User: What surface does this antibody Fv cover on its target, a peptidase A1 domain-containing protein from flowering plants?

Target sequence: MSRRLYHKYYSPGPANIFSGGNLVGKNFQMILDSGSSYTYFTSQLYGALLLMVQKDLSGKPLNVAPEEHALPRCWKGTKPFKSVADVRSYFKPLALTFGQGKRATQLDIPPEGYLIVAKSGNVCLGILNGTEAGLHDFNIIGDISVQDLAVIYDNEKEQIGWARANCNIRPKFATASLR

Starting heavy and light chains: VH: QVQLVQSGAEVKKPGSSVKVSCKASGGSLDITAIGWVRQAPGQGLEWVGSVVLRFGSANYARKFQGRVTITADKSSNIAYMELTSLRFEDTAVYYCARLILRVSPSSPTTAYKIINVWGQGTTVTVSS VL: QSALTQPPSASGSPGQSVTISCTGTYNDVGDYDVVSWYQQHAGKVPKLMIFEVKYRPSGVPDRFSGSKSGNTASLTVSGLQAEDEADYYCSSYNRKLRIFVFGGGTKLTVL

Co-folded model of the target and the binder:
């Protein structure tokens, strides 16, 4: 990987990815990048995720919106949506688990962390195919997926910590080892 | 909506080089790639190559490898196409174009790009 | 340029329909819905008319339609009007090489 790509990125190590408790992908290297608006998965992980999303949406009042060019995959409902809250019940939360066994650390990404409502009122997937967007074989966790979190980088312990940033009180942090 | 504005016309001698700029504005630019297409007088459209603005990764048509360099300045959202060792047959209008990433409805692992916006074109004339 | 073949010209009278073909290989046309069509008036920039074989961008009249059968994509212009006189290009996207391929263009004349 080029030094330019990594000099301001931190990696909590490989993760297993779950959607609604179902395994989507195993042992994928993750990078946290505060400079990225979207989350990016490699083609393999992206395809697996989108297949699960399609199954979850079967029978729901959402249709693929090919005319929407805001993001690569979008859906329209019977009426324009105002926010992700309007559609969140159709989508599953994502969970990224780092480490193994009793020491596993979990990063939760609710629908608000991977969906965007475009100006049109269409809802779009805020996770992109990074391989096709010109990235190497790395997965980037972008700002969309950590927007409700305080993220702390501890370079001395080589750890990344995160917690919900819902108040002025110092939150409890989950941590993962930097790689 | 994304708009593309290109630099002005250029007149160059054979053997020299030209660098054309394309500034992208409006809309979400995180997923934008800038492609370059040329059109010689009286001829059709010909693909040159592309660059992803956010990440700077470039791809070139085989015909132009070795003579073309396509770069991006992500801080200003400007893409550049530089063509070296110019020949008379390089006389053309050079368009930049916005590429957007798409996913096949029937195959989530099948991704491709389309051109949805064209710049106004930059005429490059190679003459003695 | 390669694998996309268009007729060099096409014509029709006002109010009639004209179909322009774009034939390529399985990898360029048949495999999946990647063909786009562009209209270019003389001295003007190309304009996207059809993408993903059959979809129209906002602002393109519904008399423009697209289809595909096997390795041939088609642009149909119905209800021909004088302003439809232009050059028309098809394109496809080669996923392996990550490049666009264009047809040679078709000059549409409205008689």

Advisor: It covers a patch of loops, helices and strands, including the target's Ser37 to Tyr40, Pro66 to Arg73 and Leu128 to Leu135. Numbering is sequential along each chain, not an antibody scheme. All structures and outcomes here are computed, not measured in an assay.

User: Taking this as the baseline, what is the net effect of heavy Ile31Asp/Leu101Met?

Advisor: A large predicted loss. Heavy Ile31 rests against the target's Tyr38, Leu71 and Leu128, and heavy Leu101 against its Pro72 and Glu132. The mutant has no reliable docked structure. Burying a charge among those greasy side chains could be costly, but neither mutation is isolated.

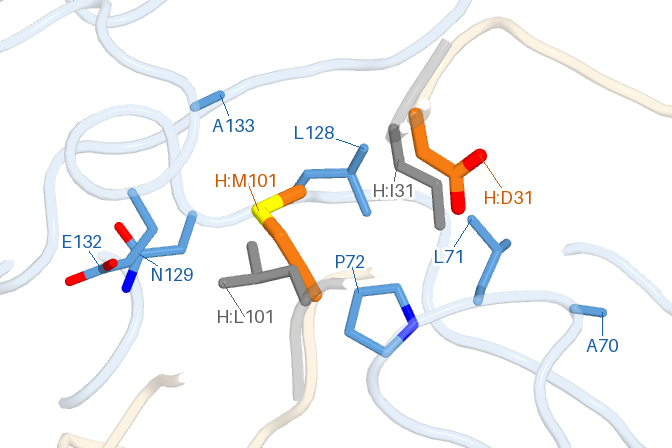
Heavy Ile31Asp/Leu101Met near target Leu71, Pro72 and Glu132, with old side chains gray, new ones orange and target residues blue. Each close-up shows one of several predicted models, with close polar atoms joined by dashes; the text counts only contacts that most of the models share.

User: Would heavy Ser28Met/Ile31Met strengthen the grip?

Advisor: No, the modelled grip weakens. In CDR-H1, heavy Met28 replaces a hydrogen bond to target Tyr38 with simple packing, while heavy Met31 keeps target Leu128 but leaves Tyr38 and Leu71. Either loss could matter.

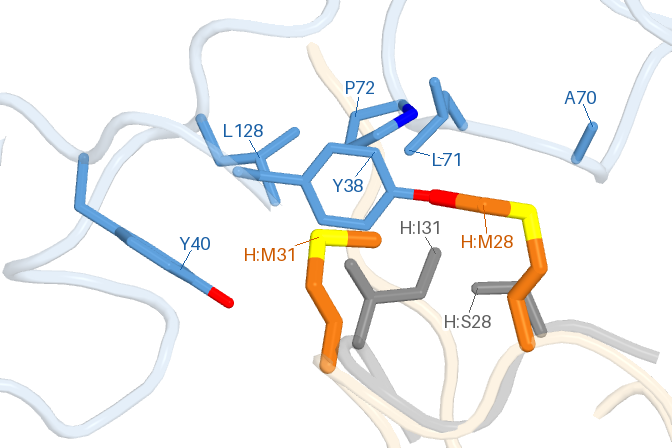
Heavy Ser28Met/Ile31Met with target Tyr38, Leu71 and Leu128.

User: What does heavy Phe55Val/Val103Phe do to affinity?

Advisor: It reduces predicted affinity sharply. Heavy Phe55 lies against target Tyr40 and Leu135, and heavy Val103 against target Tyr46. Shrinking one may leave a gap and enlarging the other may cause crowding, but no dependable binding mode emerges to check.

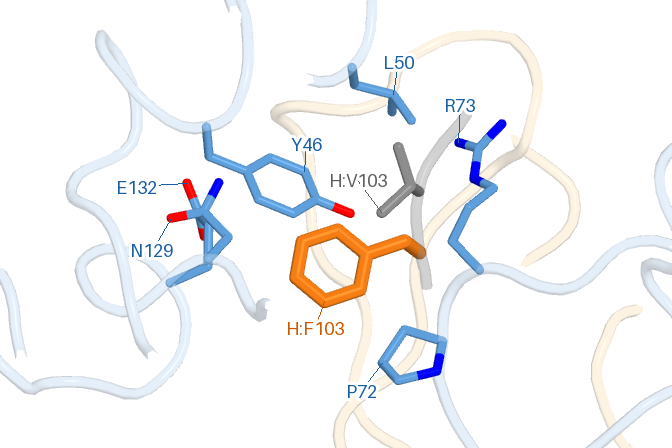
Heavy Val103Phe with target Tyr46, Leu50 and Pro72.

User: If built, would heavy Ile100Leu beat the baseline?

Advisor: Probably not; they are predicted to be even. Both isomers touch target His69 from CDR-H3, and extra packing elsewhere along that loop brings no clear benefit.

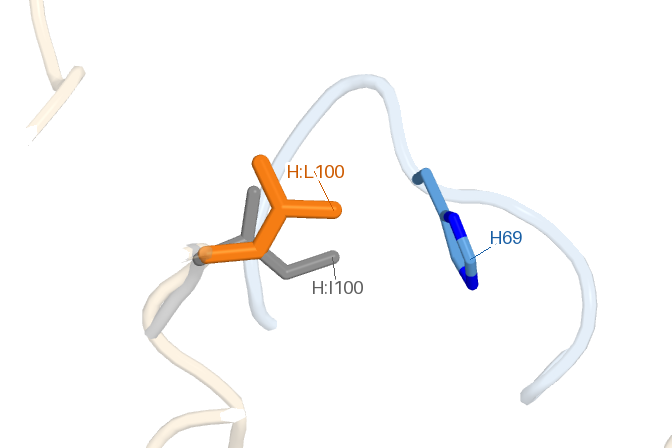
Heavy Ile100Leu beside target His69.

User: How does binding change overall with heavy Ser28Asp?

Advisor: The prediction is a net gain, so this becomes the baseline. Aspartate keeps serine's hydrogen bond to target Tyr38 and adds packing against it. A carboxylate is a good partner for a tyrosine hydroxyl, which may explain the gain, though contacts also shift elsewhere.

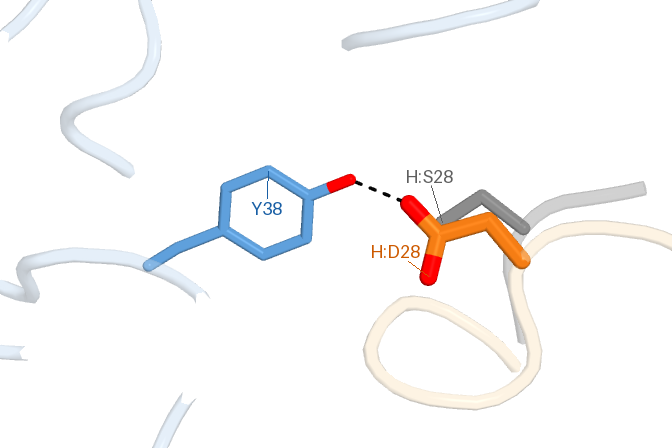
Heavy Ser28Asp beside target Tyr38.

User: Does heavy Asp30Ser tighten the hold?

Advisor: No, the computed hold is far weaker. Serine still touches target Tyr38 but loses the hydrogen bond to target Ser37. A shorter, uncharged side chain apparently cannot anchor this loop.

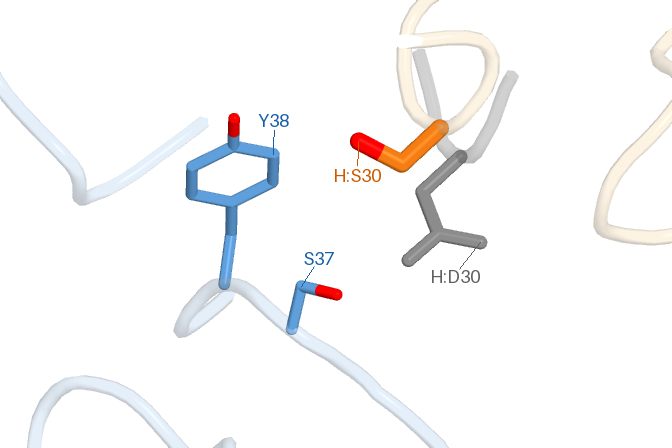
Heavy Asp30Ser with target Ser37 and Tyr38.

User: How does heavy Leu101Ile affect affinity?

Advisor: Predicted affinity falls. Isoleucine keeps target Pro72 and Glu132 but loses Ala133, and heavy Ser57 loses its hydrogen bond to the backbone of target Gly134. Branching close to the backbone may fit poorly here.

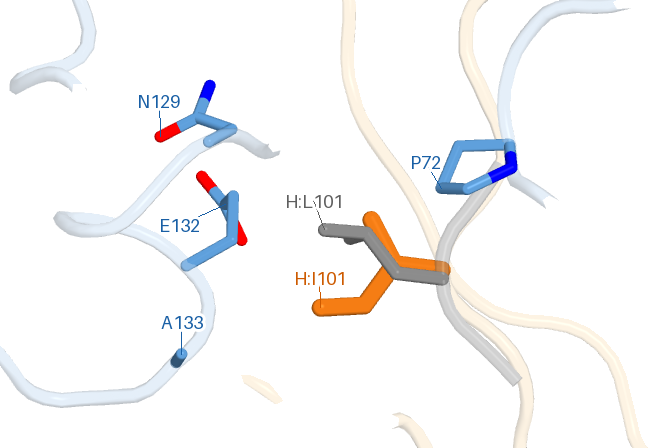
Heavy Leu101Ile with target Pro72, Glu132 and Ala133.

User: Would a heavy Ile31Tyr/Arg102Val mutant outperform the baseline?

Advisor: Probably not; it is predicted to fall far short, with no trustworthy pose. Valine cannot make heavy Arg102's side-chain hydrogen bonds to the backbone of target Pro66 and Glu68. Tyrosine may also crowd heavy Ile31's place against target Tyr38 and Leu71. The effects cannot be separated.

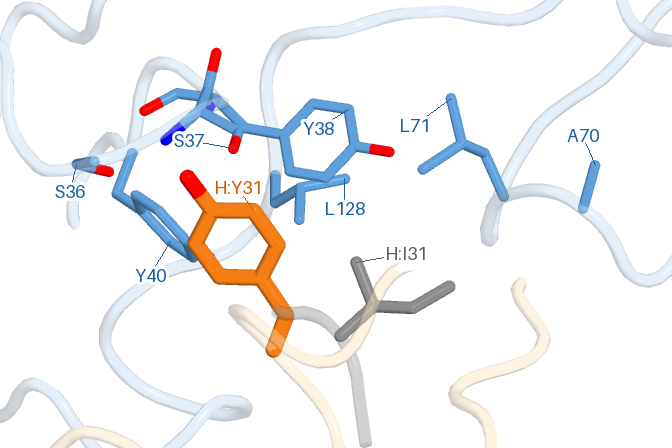
Heavy Ile31Tyr, overlaid on the baseline's pose, with target Tyr38, Leu71 and Leu128.

User: What is the net result of heavy Ile100His?

Advisor: A large loss in modelled binding. Histidine still touches target His69 and even hydrogen-bonds to its backbone, while heavy Ile114 loses contact with that residue. A polar ring may suit this spot poorly, but the contacts hardly explain so steep a drop.

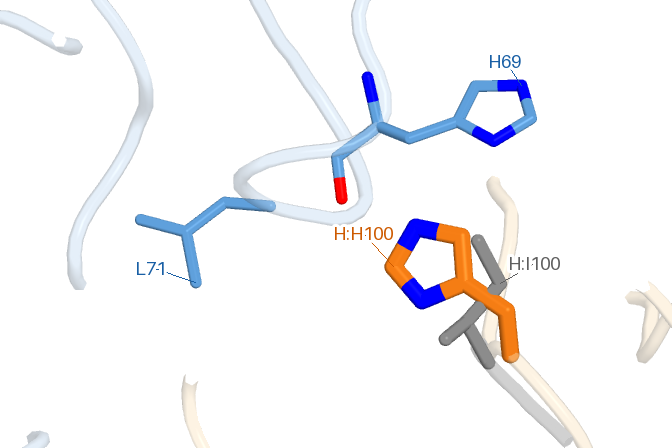
Heavy Ile100His with target His69 and Leu71.

User: Would heavy Phe55Trp firm up binding?

Advisor: No, predicted binding stays roughly where it is. The larger CDR-H2 ring keeps target Tyr40 and Leu135 and reaches Ile140. There seems to be room for it, but no reward, so phenylalanine stays.

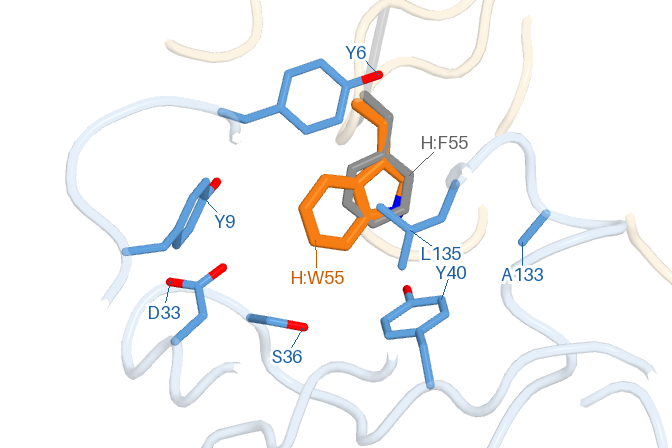
Heavy Phe55Trp with target Tyr40, Ala133 and Leu135.

User: What happens to affinity with heavy Asp30Glu?

Advisor: Predicted affinity rises, and the mutation joins the baseline. Aspartate hydrogen-bonds to target Ser37 and touches Tyr38. Glutamate retains those contacts and adds hydrogen bonds to target Tyr40 and the backbone of Ser37 and Tyr38. Its extra methylene probably brings the carboxylate within reach of these donors.

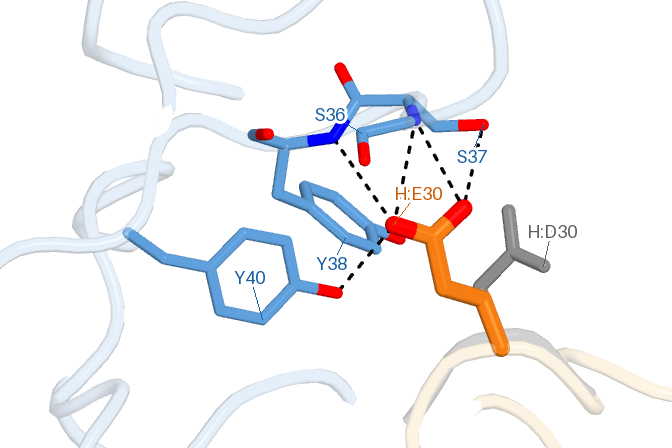
Heavy Asp30Glu with target Ser36, Ser37, Tyr38 and Tyr40.

User: Suppose heavy Arg54His/Leu101Met were made. Would it beat the baseline?

Advisor: Most likely, yes, according to the prediction, and both mutations carry forward. Heavy His54 keeps a hydrogen bond to target Ser36 but gives up arginine's salt bridge to Asp33 and bond to the Gly35 backbone. Flexible heavy Met101 retains target Pro72, Glu132 and Ala133 and adds Leu128, while heavy Phe55 gains target Ala133 and Ile140. Better packing may outweigh the polar losses, though neither mutation earns credit alone. Methionine's acceptance here also points suspicion at heavy Asp31 in the first mutant.

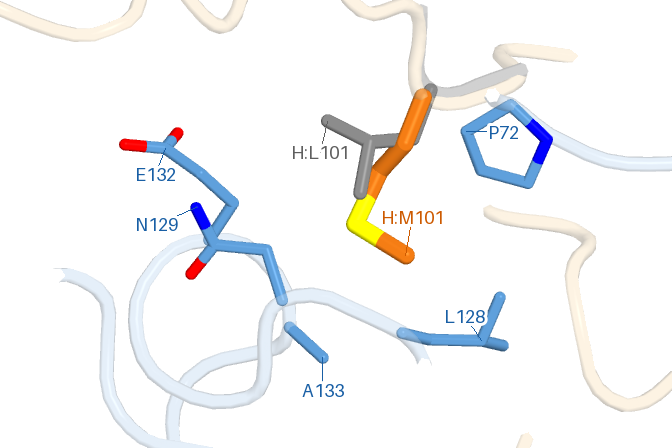
Heavy Leu101Met with target Pro72, Leu128, Glu132 and Ala133.

User: Where does heavy Pro105Leu/Pro108Ile leave binding overall?

Advisor: No net effect is predicted, so the prolines stay. Heavy Leu105 touches target Pro66 as proline does. Heavy Ile108 keeps Leu50 and Leu51 on the target's helix, trading Gln54 for Gly47. These nonpolar replacements appear to do much the same job.

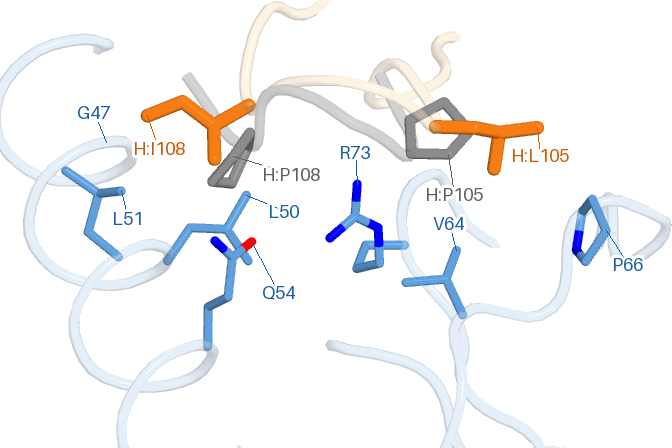
Heavy Pro105Leu/Pro108Ile with target Gly47, Leu50, Leu51, Gln54 and Pro66.

User: Would heavy Ile100Trp improve the grip?

Advisor: No, a weaker grip is expected. Tryptophan adds target Glu68 to the His69 contact, but heavy Met101 loses target Leu128 and Ala133, and heavy Pro105 loses target Pro66. The bulky ring may displace its neighbors in CDR-H3.

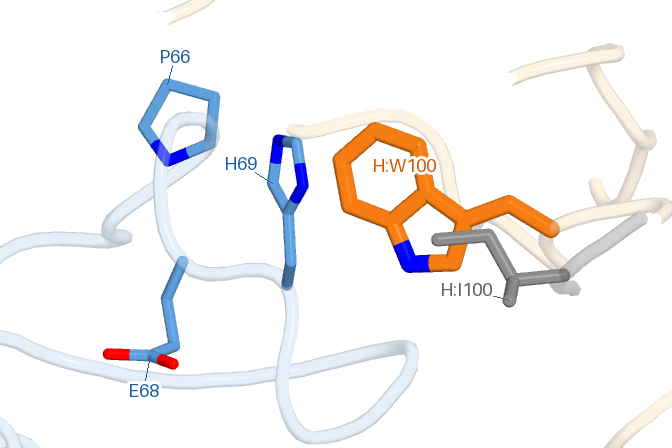
Heavy Ile100Trp with target Pro66, Glu68 and His69.

User: What does heavy Ala111Thr do to affinity?

Advisor: It leaves computed affinity about the same. Threonine keeps alanine's contact with target Glu132 and hydrogen-bonds to Asn129, while heavy Ile114 loses target His69. The changes may cancel, and alanine stays.

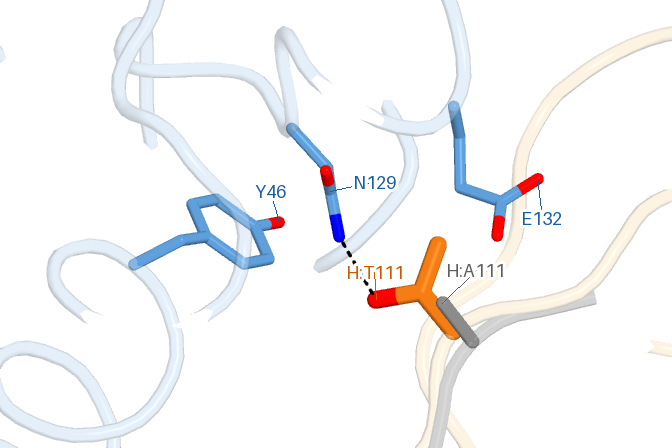
Heavy Ala111Thr with target Asn129 and Glu132.

User: Which design is best overall?

Advisor: The one with heavy Ser28Asp/Asp30Glu/Arg54His/Leu101Met. It is predicted to bind far better than the start, with a confidently modelled interface.

Final sequences: VH: QVQLVQSGAEVKKPGSSVKVSCKASGGDLEITAIGWVRQAPGQGLEWVGSVVLHFGSANYARKFQGRVTITADKSSNIAYMELTSLRFEDTAVYYCARLIMRVSPSSPTTAYKIINVWGQGTTVTVSS VL: QSALTQPPSASGSPGQSVTISCTGTYNDVGDYDVVSWYQQHAGKVPKLMIFEVKYRPSGVPDRFSGSKSGNTASLTVSGLQAEDEADYYCSSYNRKLRIFVFGGGTKLTVL

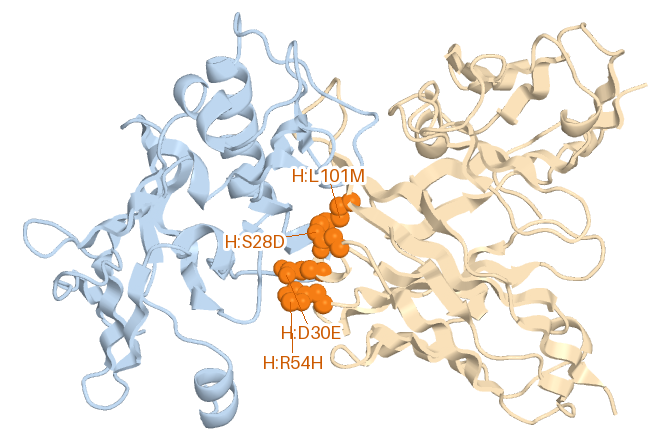
The whole final complex, with the target pale blue, the binder pale orange and side chains that differ from the start as orange spheres.

User: What does this target want from a binder?

Advisor: The predictions favor acidic side chains facing the target's Ser37, Tyr38 and Tyr40: aspartate at heavy 28 and the longer glutamate at heavy 30. Beside them, they favor nonpolar packing, with isoleucine at heavy 31, an aromatic ring at heavy 55 and isoleucine or leucine at heavy 100. Methionine at heavy 101 does well paired with histidine at heavy 54.

The modelled interface also includes heavy Arg102 bonding to the target's backbone, heavy Val103 against target Tyr46, light Phe51 and Tyr55 against target Pro66, and a salt bridge from light Arg98 to target Glu132. None of these is varied alone.

The predictions argue against serine at heavy 30, histidine or tryptophan at heavy 100, and isoleucine at heavy 101. Replacing heavy Ile31 also looks risky, though that evidence comes only from double mutants. An added contact is no guarantee of better predicted binding, especially when neighboring residues lose theirs.